# Designing a minibinder against universal stress protein Rv2026c/MT2085

The target was universal stress protein Rv2026c/MT2085, from Micrococcaceae.

Target sequence: MQNTDAYTVVAGVDGSPQSHEALAWAAEEARIRGGRLVAVTAWELPILTTGGYETVSMDREAFASVAAGLLDSALQTLTRGDVPIQTVVSHGSPAKVIIEAAKDADLVVVGSRGLGGFTGLLLGSVSANLVHHCPCTVVVVRPAR

Starting minibinder: LPPPRPNITITVNADGNPDKVTVTYYGVETEEERRALERKARRELAELRRYQRIYAARKRAAQ

Predicted structure:
């Protein structure tokens, strides 16, 4: 058994309670495995269609800053152990960003569905896209009943 | 997005217990590939259940 390969868990964060539960699960799994956590948040500019024309907000720095704030807030809710944590804030659809981060990962963890609508950073059924396209095993964390 | 691919999805409840495993068979072309994927899914579920006991015990104790 080689201990030079760190077990890597990627967690998608979109500011929803479900994504926070998924993040907590992912952090503990990484800790138990002696690995590391990569917490990822995506942002993208909304595309507005007016009369068949595409219009796009150009305040990229504001959207990126909101995404970074979402990620920092989610990390503050964790019970920190001695798990190494890397953060990634990237432009793109949430599924694409998570799949790119997962290329070298052992596990991807997401909530069963995001609630959407938090500053426009969430696009709904990200977990459905991961089920079909992710290069590693996907864990979906369901909310408590 | 990359093309669809075979994958394993495990659903866990809020206590962290695995409760469902779903296997997608996109790109699976032989029965041997299908069976290998299913064996891997059972193995991953068993490993997650083992780790889950540790997670649940920590969650109860972390008050």
């Amino acid at each position: 058994m080689q201990n030079t390969d760190a077990y890597t868990v990627v967690a998608g964060v979109d500011g929803s309670p479900q994504s926070h539960e998924a993040l907590a699960w992912a952090a503990e799994e990484a800790r138990i495995r002696g690995g590391r956590l990569v917490a990822v948040t995506a942002w993208e500019l909304p595309i507005l269609t007016t009369g068949g024309y595409e219009t796009v907000s150009m305040d990229r720095e504001a959207f990126a800053s909101v995404a970074a704030g979402l990620l920092d807030s989610a990390l503050q809710t964790l019970t920190r152990g001695d798990v190494p944590i890397q953060t990634v804030v990237s432009h793109g659809s949430p599924a694409k960003v998570i799949i790119e981060a997962a290329k070298d990962a052992d596990l991807v963890v997401v909530g069963s569905r995001g609630l959407g609508g938090f500053t426009g950073l969430l696009l709904g059924s990200v977990s459905a896209n991961l089920v079909h396209h992710c290069p590693c095993t996907v864990v979906v964390v369901r909310p408590a009943r | 997005l990359p093309p669809p691919r075979p994958n394993i999805t495990i659903t866990v409840n809020a206590d962290g217990n695995p409760d469902k495993v779903t296997v997608t068979y996109y790109g699976v072309e032989t029965e041997e590939e299908r069976r290998a994927l299913e064996r891997k899914a059972r193995r991953e579920l068993a490993e997650l259940r083992r780790y889950q006991r540790i997670y649940a015990a920590r969650k109860r104790a972390a008050q």

All structures and binding effects here were computed rather than measured.

## The N-terminal loop and first strand

The first mutant combined p.Leu1Val, p.Pro2Ala and p.Tyr55Lys; think of it as a predicted downgrade to binding. Originally, binder Leu1 lay against target Ala95, Lys96, Asn129 and His133, while binder Pro2 touched target Ile99 and hydrogen-bonded through its backbone to His133. In the binder's helix, Tyr55 met target Glu28. The mutant could not be placed reliably, leaving its contacts and each mutation's share of the loss unknown.

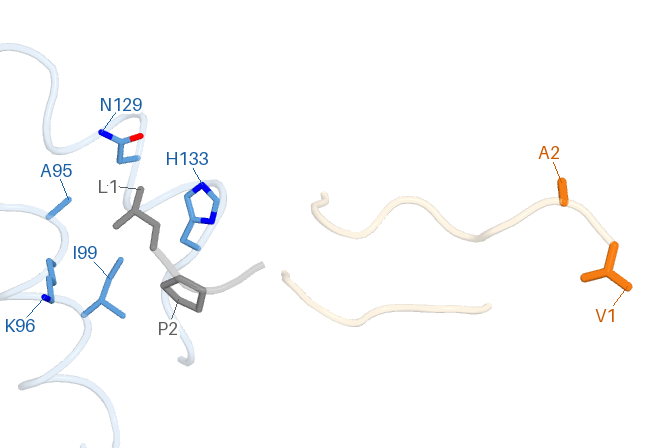
Binder p.Leu1Val and p.Pro2Ala overlaid on the earlier pose near target Lys96, Ile99 and His133, with old side chains gray, new ones orange and target residues blue. Throughout, dashed lines are the polar contacts of just the one model drawn; a bond that most other predictions lack is treated as absent in the text.

In the p.Val12Ser mutant, modelled binding was weaker than in the starting design. Val12, on the binder's first strand, had nestled against target Trp25, Val139 and Val141 while pairing its backbone with Val140 and Arg142. Serine gave no dependable binding geometry, and its small polar side chain probably suited that greasy patch poorly.

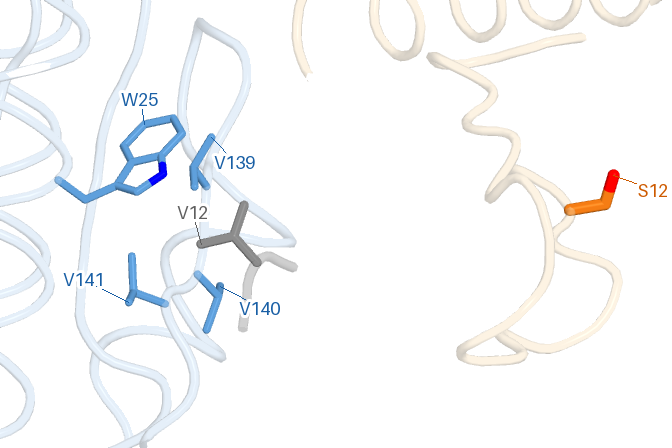
Binder p.Val12Ser overlaid on the earlier pose beside target Trp25, Val139 and Val141.

Here's my read on p.Ile8Asp: probably a loss in affinity, going by the prediction. Binder Ile8 had rested on target Thr137 and paired its backbone with Val138. The mutant's position was uncertain, but aspartate is a poor strand former and costly to bury, and either could have hurt.

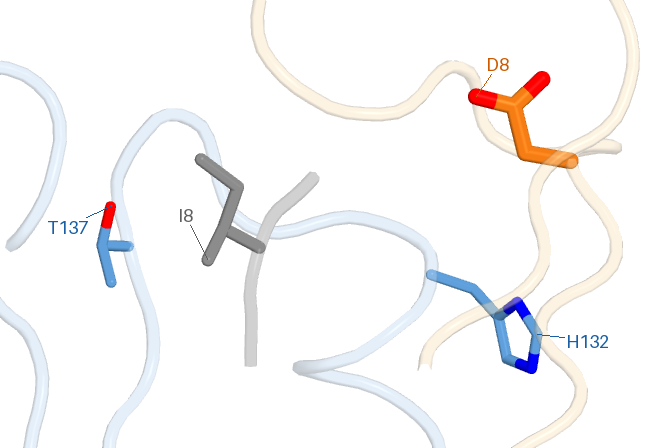
Binder p.Ile8Asp overlaid on the earlier pose near target His132 and Thr137.

## The helix

The computed effect of p.Ile8Ala, p.Glu44Gln and p.Leu48Glu together was detrimental. Binder Ile8 and Glu44 had both touched target Thr137, the latter with a hydrogen bond, and binder Leu48 had leaned on target Trp25. No trustworthy complex emerged. Losing hydrophobic side chains was a plausible cause, though no single mutation could be blamed.

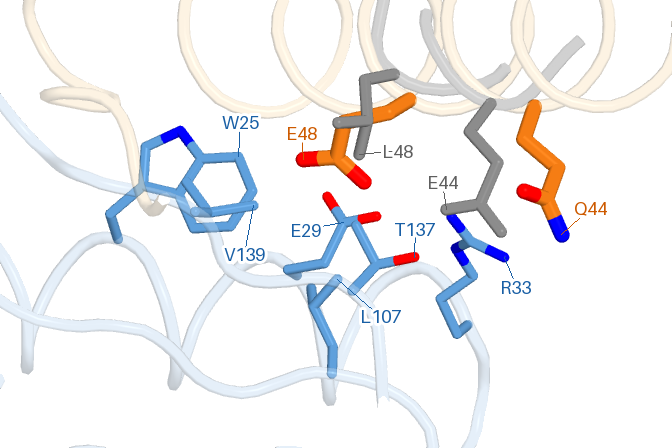
Binder p.Leu48Glu and p.Glu44Gln overlaid on the earlier pose near target Trp25, Glu29 and Thr137.

For p.Leu48Ala, predicted binding held roughly steady, and the starting design stayed in place. Alanine gave up leucine's contact with target Trp25 and only grazed Glu29 and Arg33, suggesting that this bit of helix packing was dispensable.

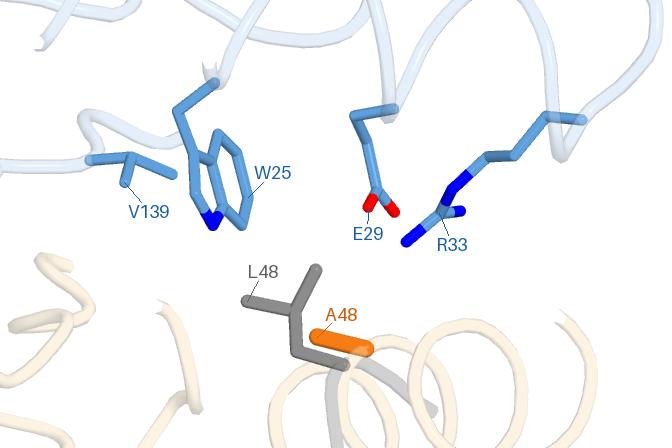
Binder p.Leu48Ala beside target Trp25, Glu29 and Arg33.

Think of p.Leu48Ala combined with p.Tyr51Trp and p.Tyr55Asn as a downgrade to modelled binding. Binder Tyr51 had lain across target Glu29, Ile32 and Arg33, and binder Tyr55 against target Glu28; the new contacts could not be assigned with confidence. Since p.Leu48Ala alone was tolerated, the tyrosine replacements or the combination probably caused the loss.

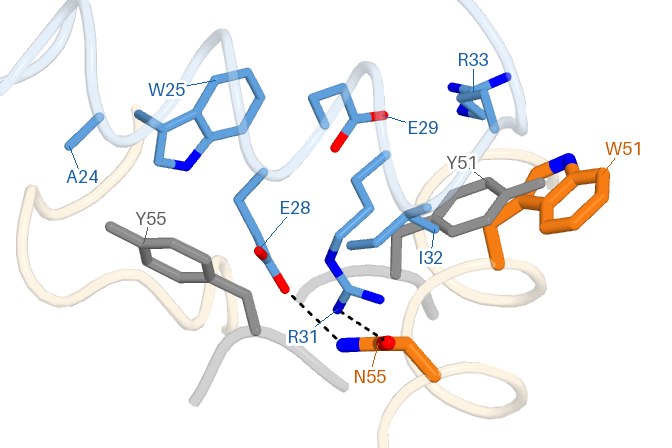
Binder p.Tyr51Trp and p.Tyr55Asn near target Glu28, Glu29, Ile32 and Arg33.

In the p.Tyr51Asn mutant, predicted binding was stronger than in the starting design. Asparagine stayed against target Glu29 and Ile32, let go of Arg33 and added a hydrogen bond to Glu29. Binder Leu48 also reached target Glu29, although binder Asn7 lost its hydrogen bond to target Cys136. A compact hydrogen-bond donor apparently suited this acidic spot better than a large ring. This became the best design so far.

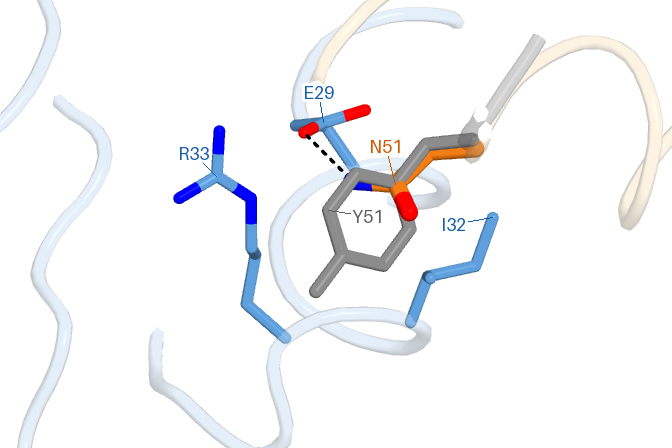
Binder p.Tyr51Asn beside target Glu29, Ile32 and Arg33.

## The strands and neighboring loops

My read on adding p.Thr9Leu: probably a gain in affinity, as modelled. On the binder's first strand, threonine had touched target Val131, whereas leucine reached Leu122, Val138 and Val140. The larger nonpolar side chain likely covered this hydrophobic surface better. Among other shifts, binder Asn7 traded a hydrogen bond to the backbone of target Leu130 for one to Cys136. The mutation was carried forward with p.Tyr51Asn.

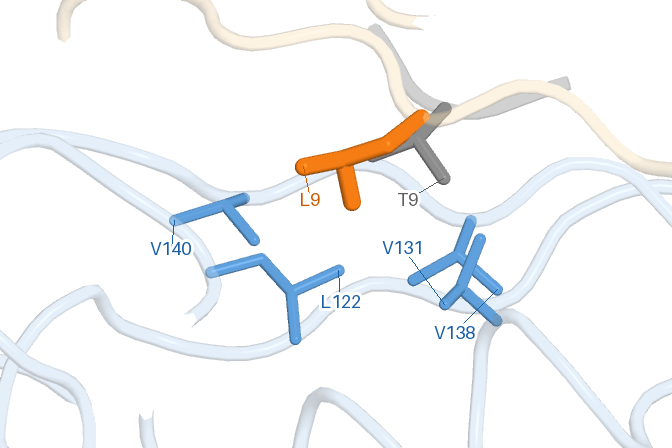
Binder p.Thr9Leu among target Leu122, Val131, Val138 and Val140.

The effect of p.Arg5Trp on predicted binding was detrimental, and it was dropped. At this binder loop position, both residues made a backbone hydrogen bond with target His132 and touched Pro135, so the contacts did not explain the loss.

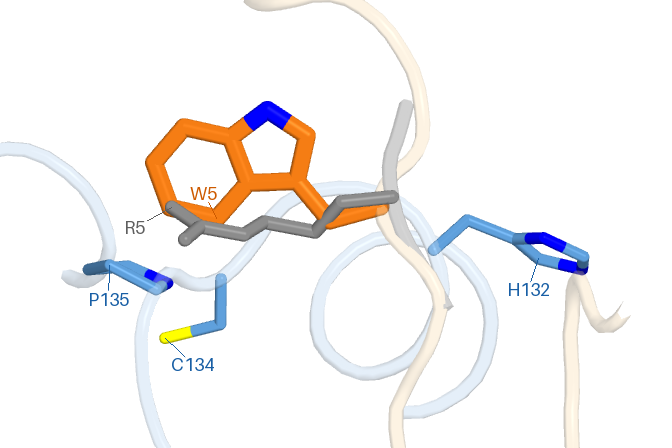
Binder p.Arg5Trp beside target His132, Cys134 and Pro135.

For p.Thr11Glu, p.Val23Pro and p.Tyr26Asp together, computed binding was higher. Binder position 11 went from resting on target Arg142 to merely brushing Val140, and position 23, on the binder's second strand, had no lasting target contact before or after. Binder Asp26 replaced tyrosine's packing against target Val131 and His132 with a hydrogen bond to His132, a natural partner for a carboxylate.

Meanwhile, binder Thr24 took up packing against target Val131 and His132, and the backbone of binder Gly16 gained a hydrogen bond to target Trp25. The credit could not be divided, and all three mutations entered the best design so far.

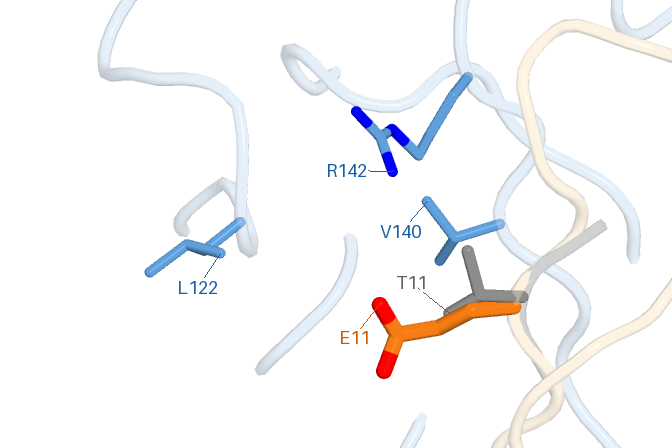
Binder p.Thr11Glu near target Leu122, Val140 and Arg142.

Think of p.Arg5Met, p.Ile10Leu and p.Tyr55His as a predicted downgrade from that design. Binder Met5 lost touch with target Pro135, while binder Leu10 kept its strand pairing and added target Val139. Binder His55 stayed on target Glu28 and gained hydrogen bonds to Trp25 and Glu29. However, binder Asn51 stopped packing against target Glu29, and binder Leu1 left target Asn129. The new contacts may have come at the expense of better ones, and the set was discarded.

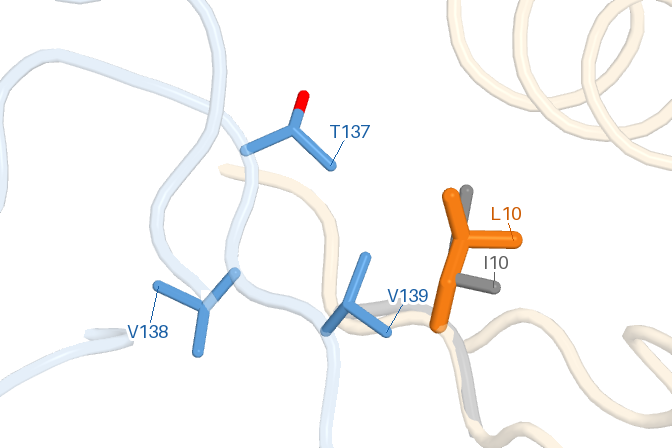
Binder p.Ile10Leu beside target Thr137, Val138 and Val139.

In the p.Ala14Thr mutant, modelled binding was far weaker than in the best design so far. Ala14, in the loop after the binder's first strand, had simply touched target Ala144. Threonine formed hydrogen bonds with the backbone of target Arg142 and Ala144, but binder Leu9 lost target Val140 and binder Gly16 lost its bond to target Trp25. The branched side chain may have shifted the loop and strand, at a cost the new bonds could not repay.

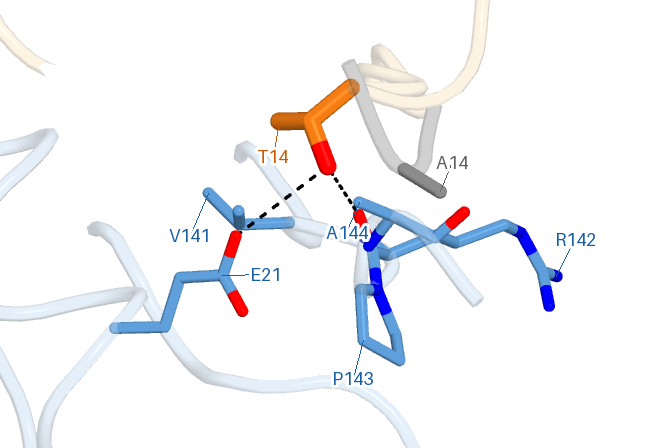
Binder p.Ala14Thr near target Arg142, Pro143 and Ala144.

Here's my read on p.Arg5Met alone: probably no real difference in predicted affinity. Methionine kept the backbone bond with target His132 and lost the contact with Pro135, which therefore seemed to matter little. It was not adopted.

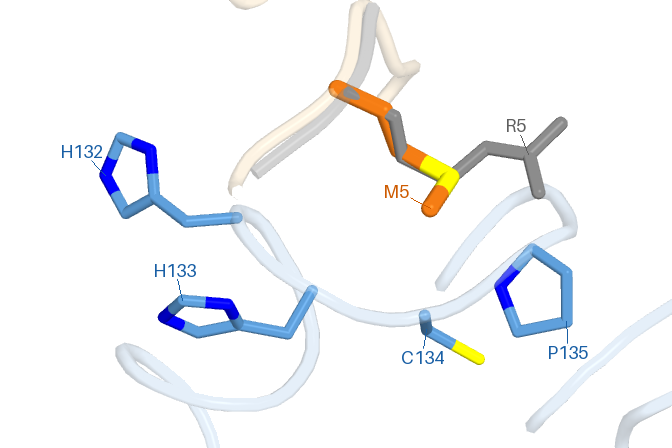
Binder p.Arg5Met beside target His132 and Pro135.

The computed effect of p.Val12Trp on binding was severely detrimental. Tryptophan retained valine's backbone pairing and its contact with target Trp25, but lost Val141. Again, binder Leu9 came off target Val140, and the bond from binder Gly16 to target Trp25 disappeared. Taken with the serine result, this suggested a site that needed a nonpolar side chain of modest size.

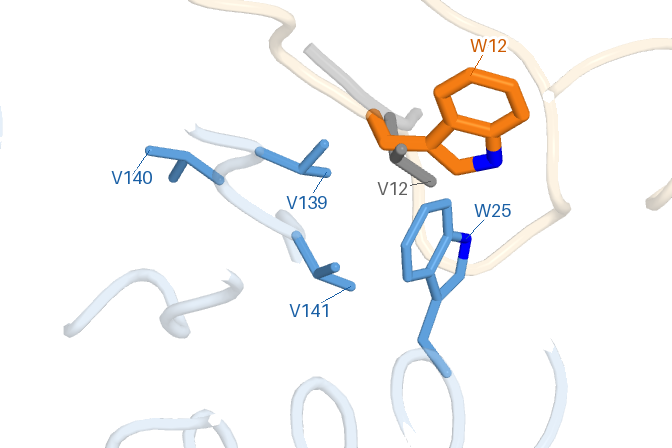
Binder p.Val12Trp beside target Trp25, Val139 and Val141.

## Across the loops, helix and strand

For p.Ala14Leu, p.Asp26Ser and p.Glu47Ala together, predicted binding was lower. Binder Leu14 still touched target Ala144, but binder Ser26 lacked aspartate's hydrogen bond to target His132, and binder Ala47 gave up a salt bridge with target Arg33. Binder Thr24 also slipped off target His132. Either the lost contacts or the added bulk in the loop could have been responsible.

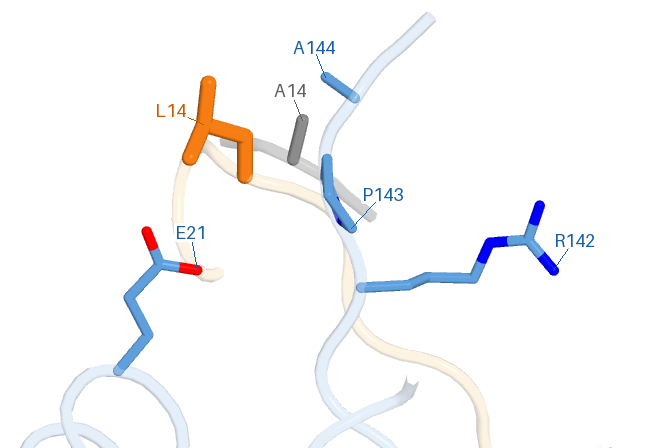
Binder p.Ala14Leu near target Arg142, Pro143 and Ala144.

Think of p.Arg5Lys as about neutral for modelled binding; it was not kept. Like methionine, lysine preserved the backbone bond with target His132 without reaching Pro135. Positive charge thus seemed optional here, with flexible side chains tolerated where bulky tryptophan was not.

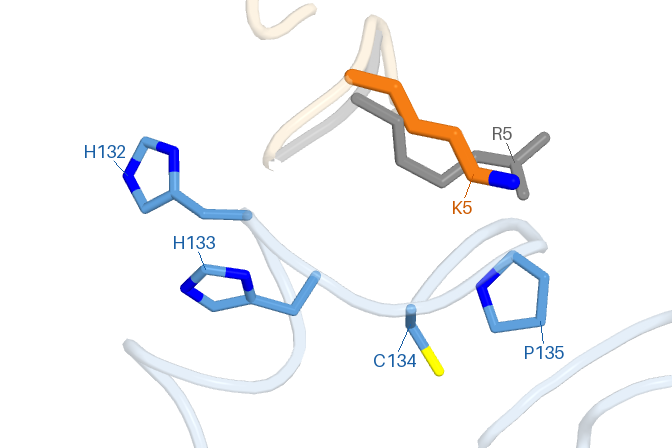
Binder p.Arg5Lys beside target His132 and Pro135.

In the p.Pro2Ile mutant, binding was predicted to be weaker than in the best design so far. Proline had sat against target Ile99 and His133, with a backbone hydrogen bond to the latter. Isoleucine held no consistent contact, and binder Leu1 lost target Asn129 and His133 as well. Proline's rigid ring probably helped hold the binder's N-terminus in place.

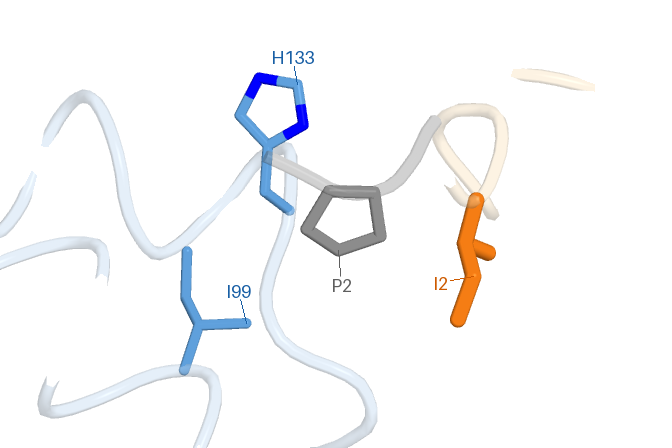
Binder p.Pro2Ile near target Ile99 and His133.

My read on p.Glu47Asp: probably no real change in computed affinity, so glutamate stayed. The shorter side chain on the binder's helix only skimmed target Arg33 and lost the salt bridge, implying that this ion pair contributed little.

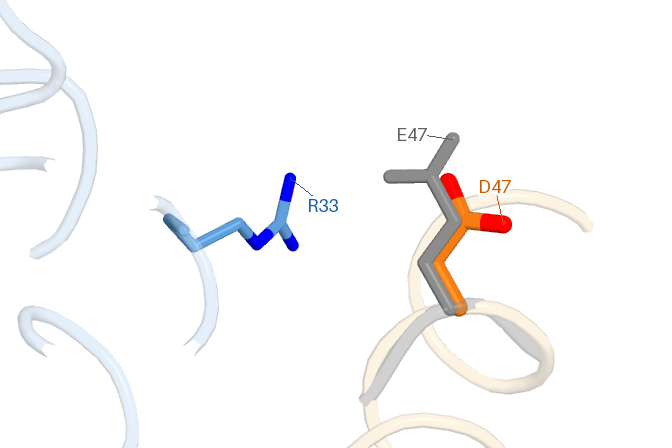
Binder p.Glu47Asp beside target Arg33.

The predicted effect of p.Ile10Arg, p.Val12Ile and p.Leu48Ile together was strongly detrimental. Binder Arg10 kept its strand pairing but brought a positive charge close to target Arg33. Binder Ile12 added contact with target Val139, binder Ile48 lost target Trp25 and Glu29, and binder Gly16 no longer bonded to target Trp25. Charge repulsion was a plausible contributor, though none of these mutations was tested alone.

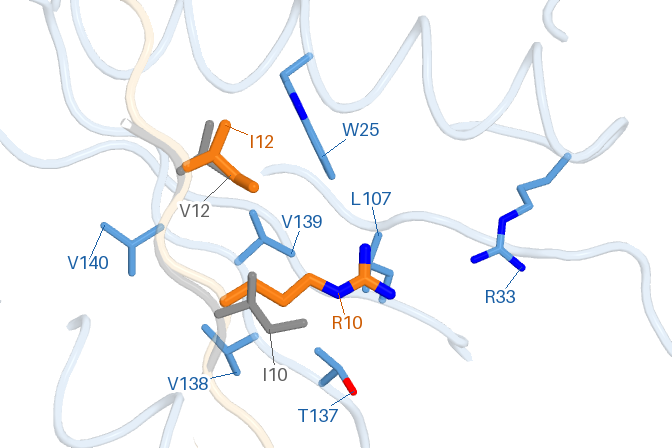
Binder p.Val12Ile and p.Ile10Arg near target Trp25, Arg33, Thr137 and Val139.

## The whole interface

The best design overall carried p.Thr9Leu, p.Thr11Glu, p.Val23Pro, p.Tyr26Asp and p.Tyr51Asn. Its predicted binding was far better than the starting design's, and its interface was modelled with confidence.

Final minibinder: LPPPRPNILIEVNADGNPDKVTPTYDGVETEEERRALERKARRELAELRRNQRIYAARKRAAQ

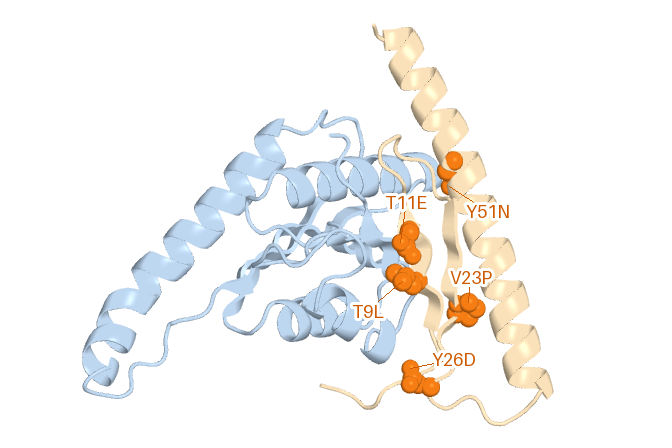
The final complex, with the target pale blue, the binder pale orange and side chains that differ from the start shown as orange spheres.

The predictions favored a binder strand paired with the target's backbone at Val138, Val140 and Arg142, with nonpolar side chains at binder positions 8, 9, 10 and 12. Leucine improved on threonine at position 9, while valine at 12 and alanine at 14 did better than the replacements tried alone. Every large predicted loss coincided with losing the hydrogen bond from binder Gly16 to target Trp25, so that loop's geometry seemed worth protecting.

Around the strand, the predictions favored a rigid binder Pro2 against target His133 and a compact, polar binder Asn51 bonded to target Glu29. Binder Asp26 beside target His132 was favored too, though only tested in combination. Binder positions 5, 47 and 48 tolerated some change. The binder substitutions to avoid were aspartate at 8, serine or tryptophan at 12, threonine at 14, tryptophan at 5, isoleucine at 2 and, less certainly, a positive charge at 10 facing target Arg33.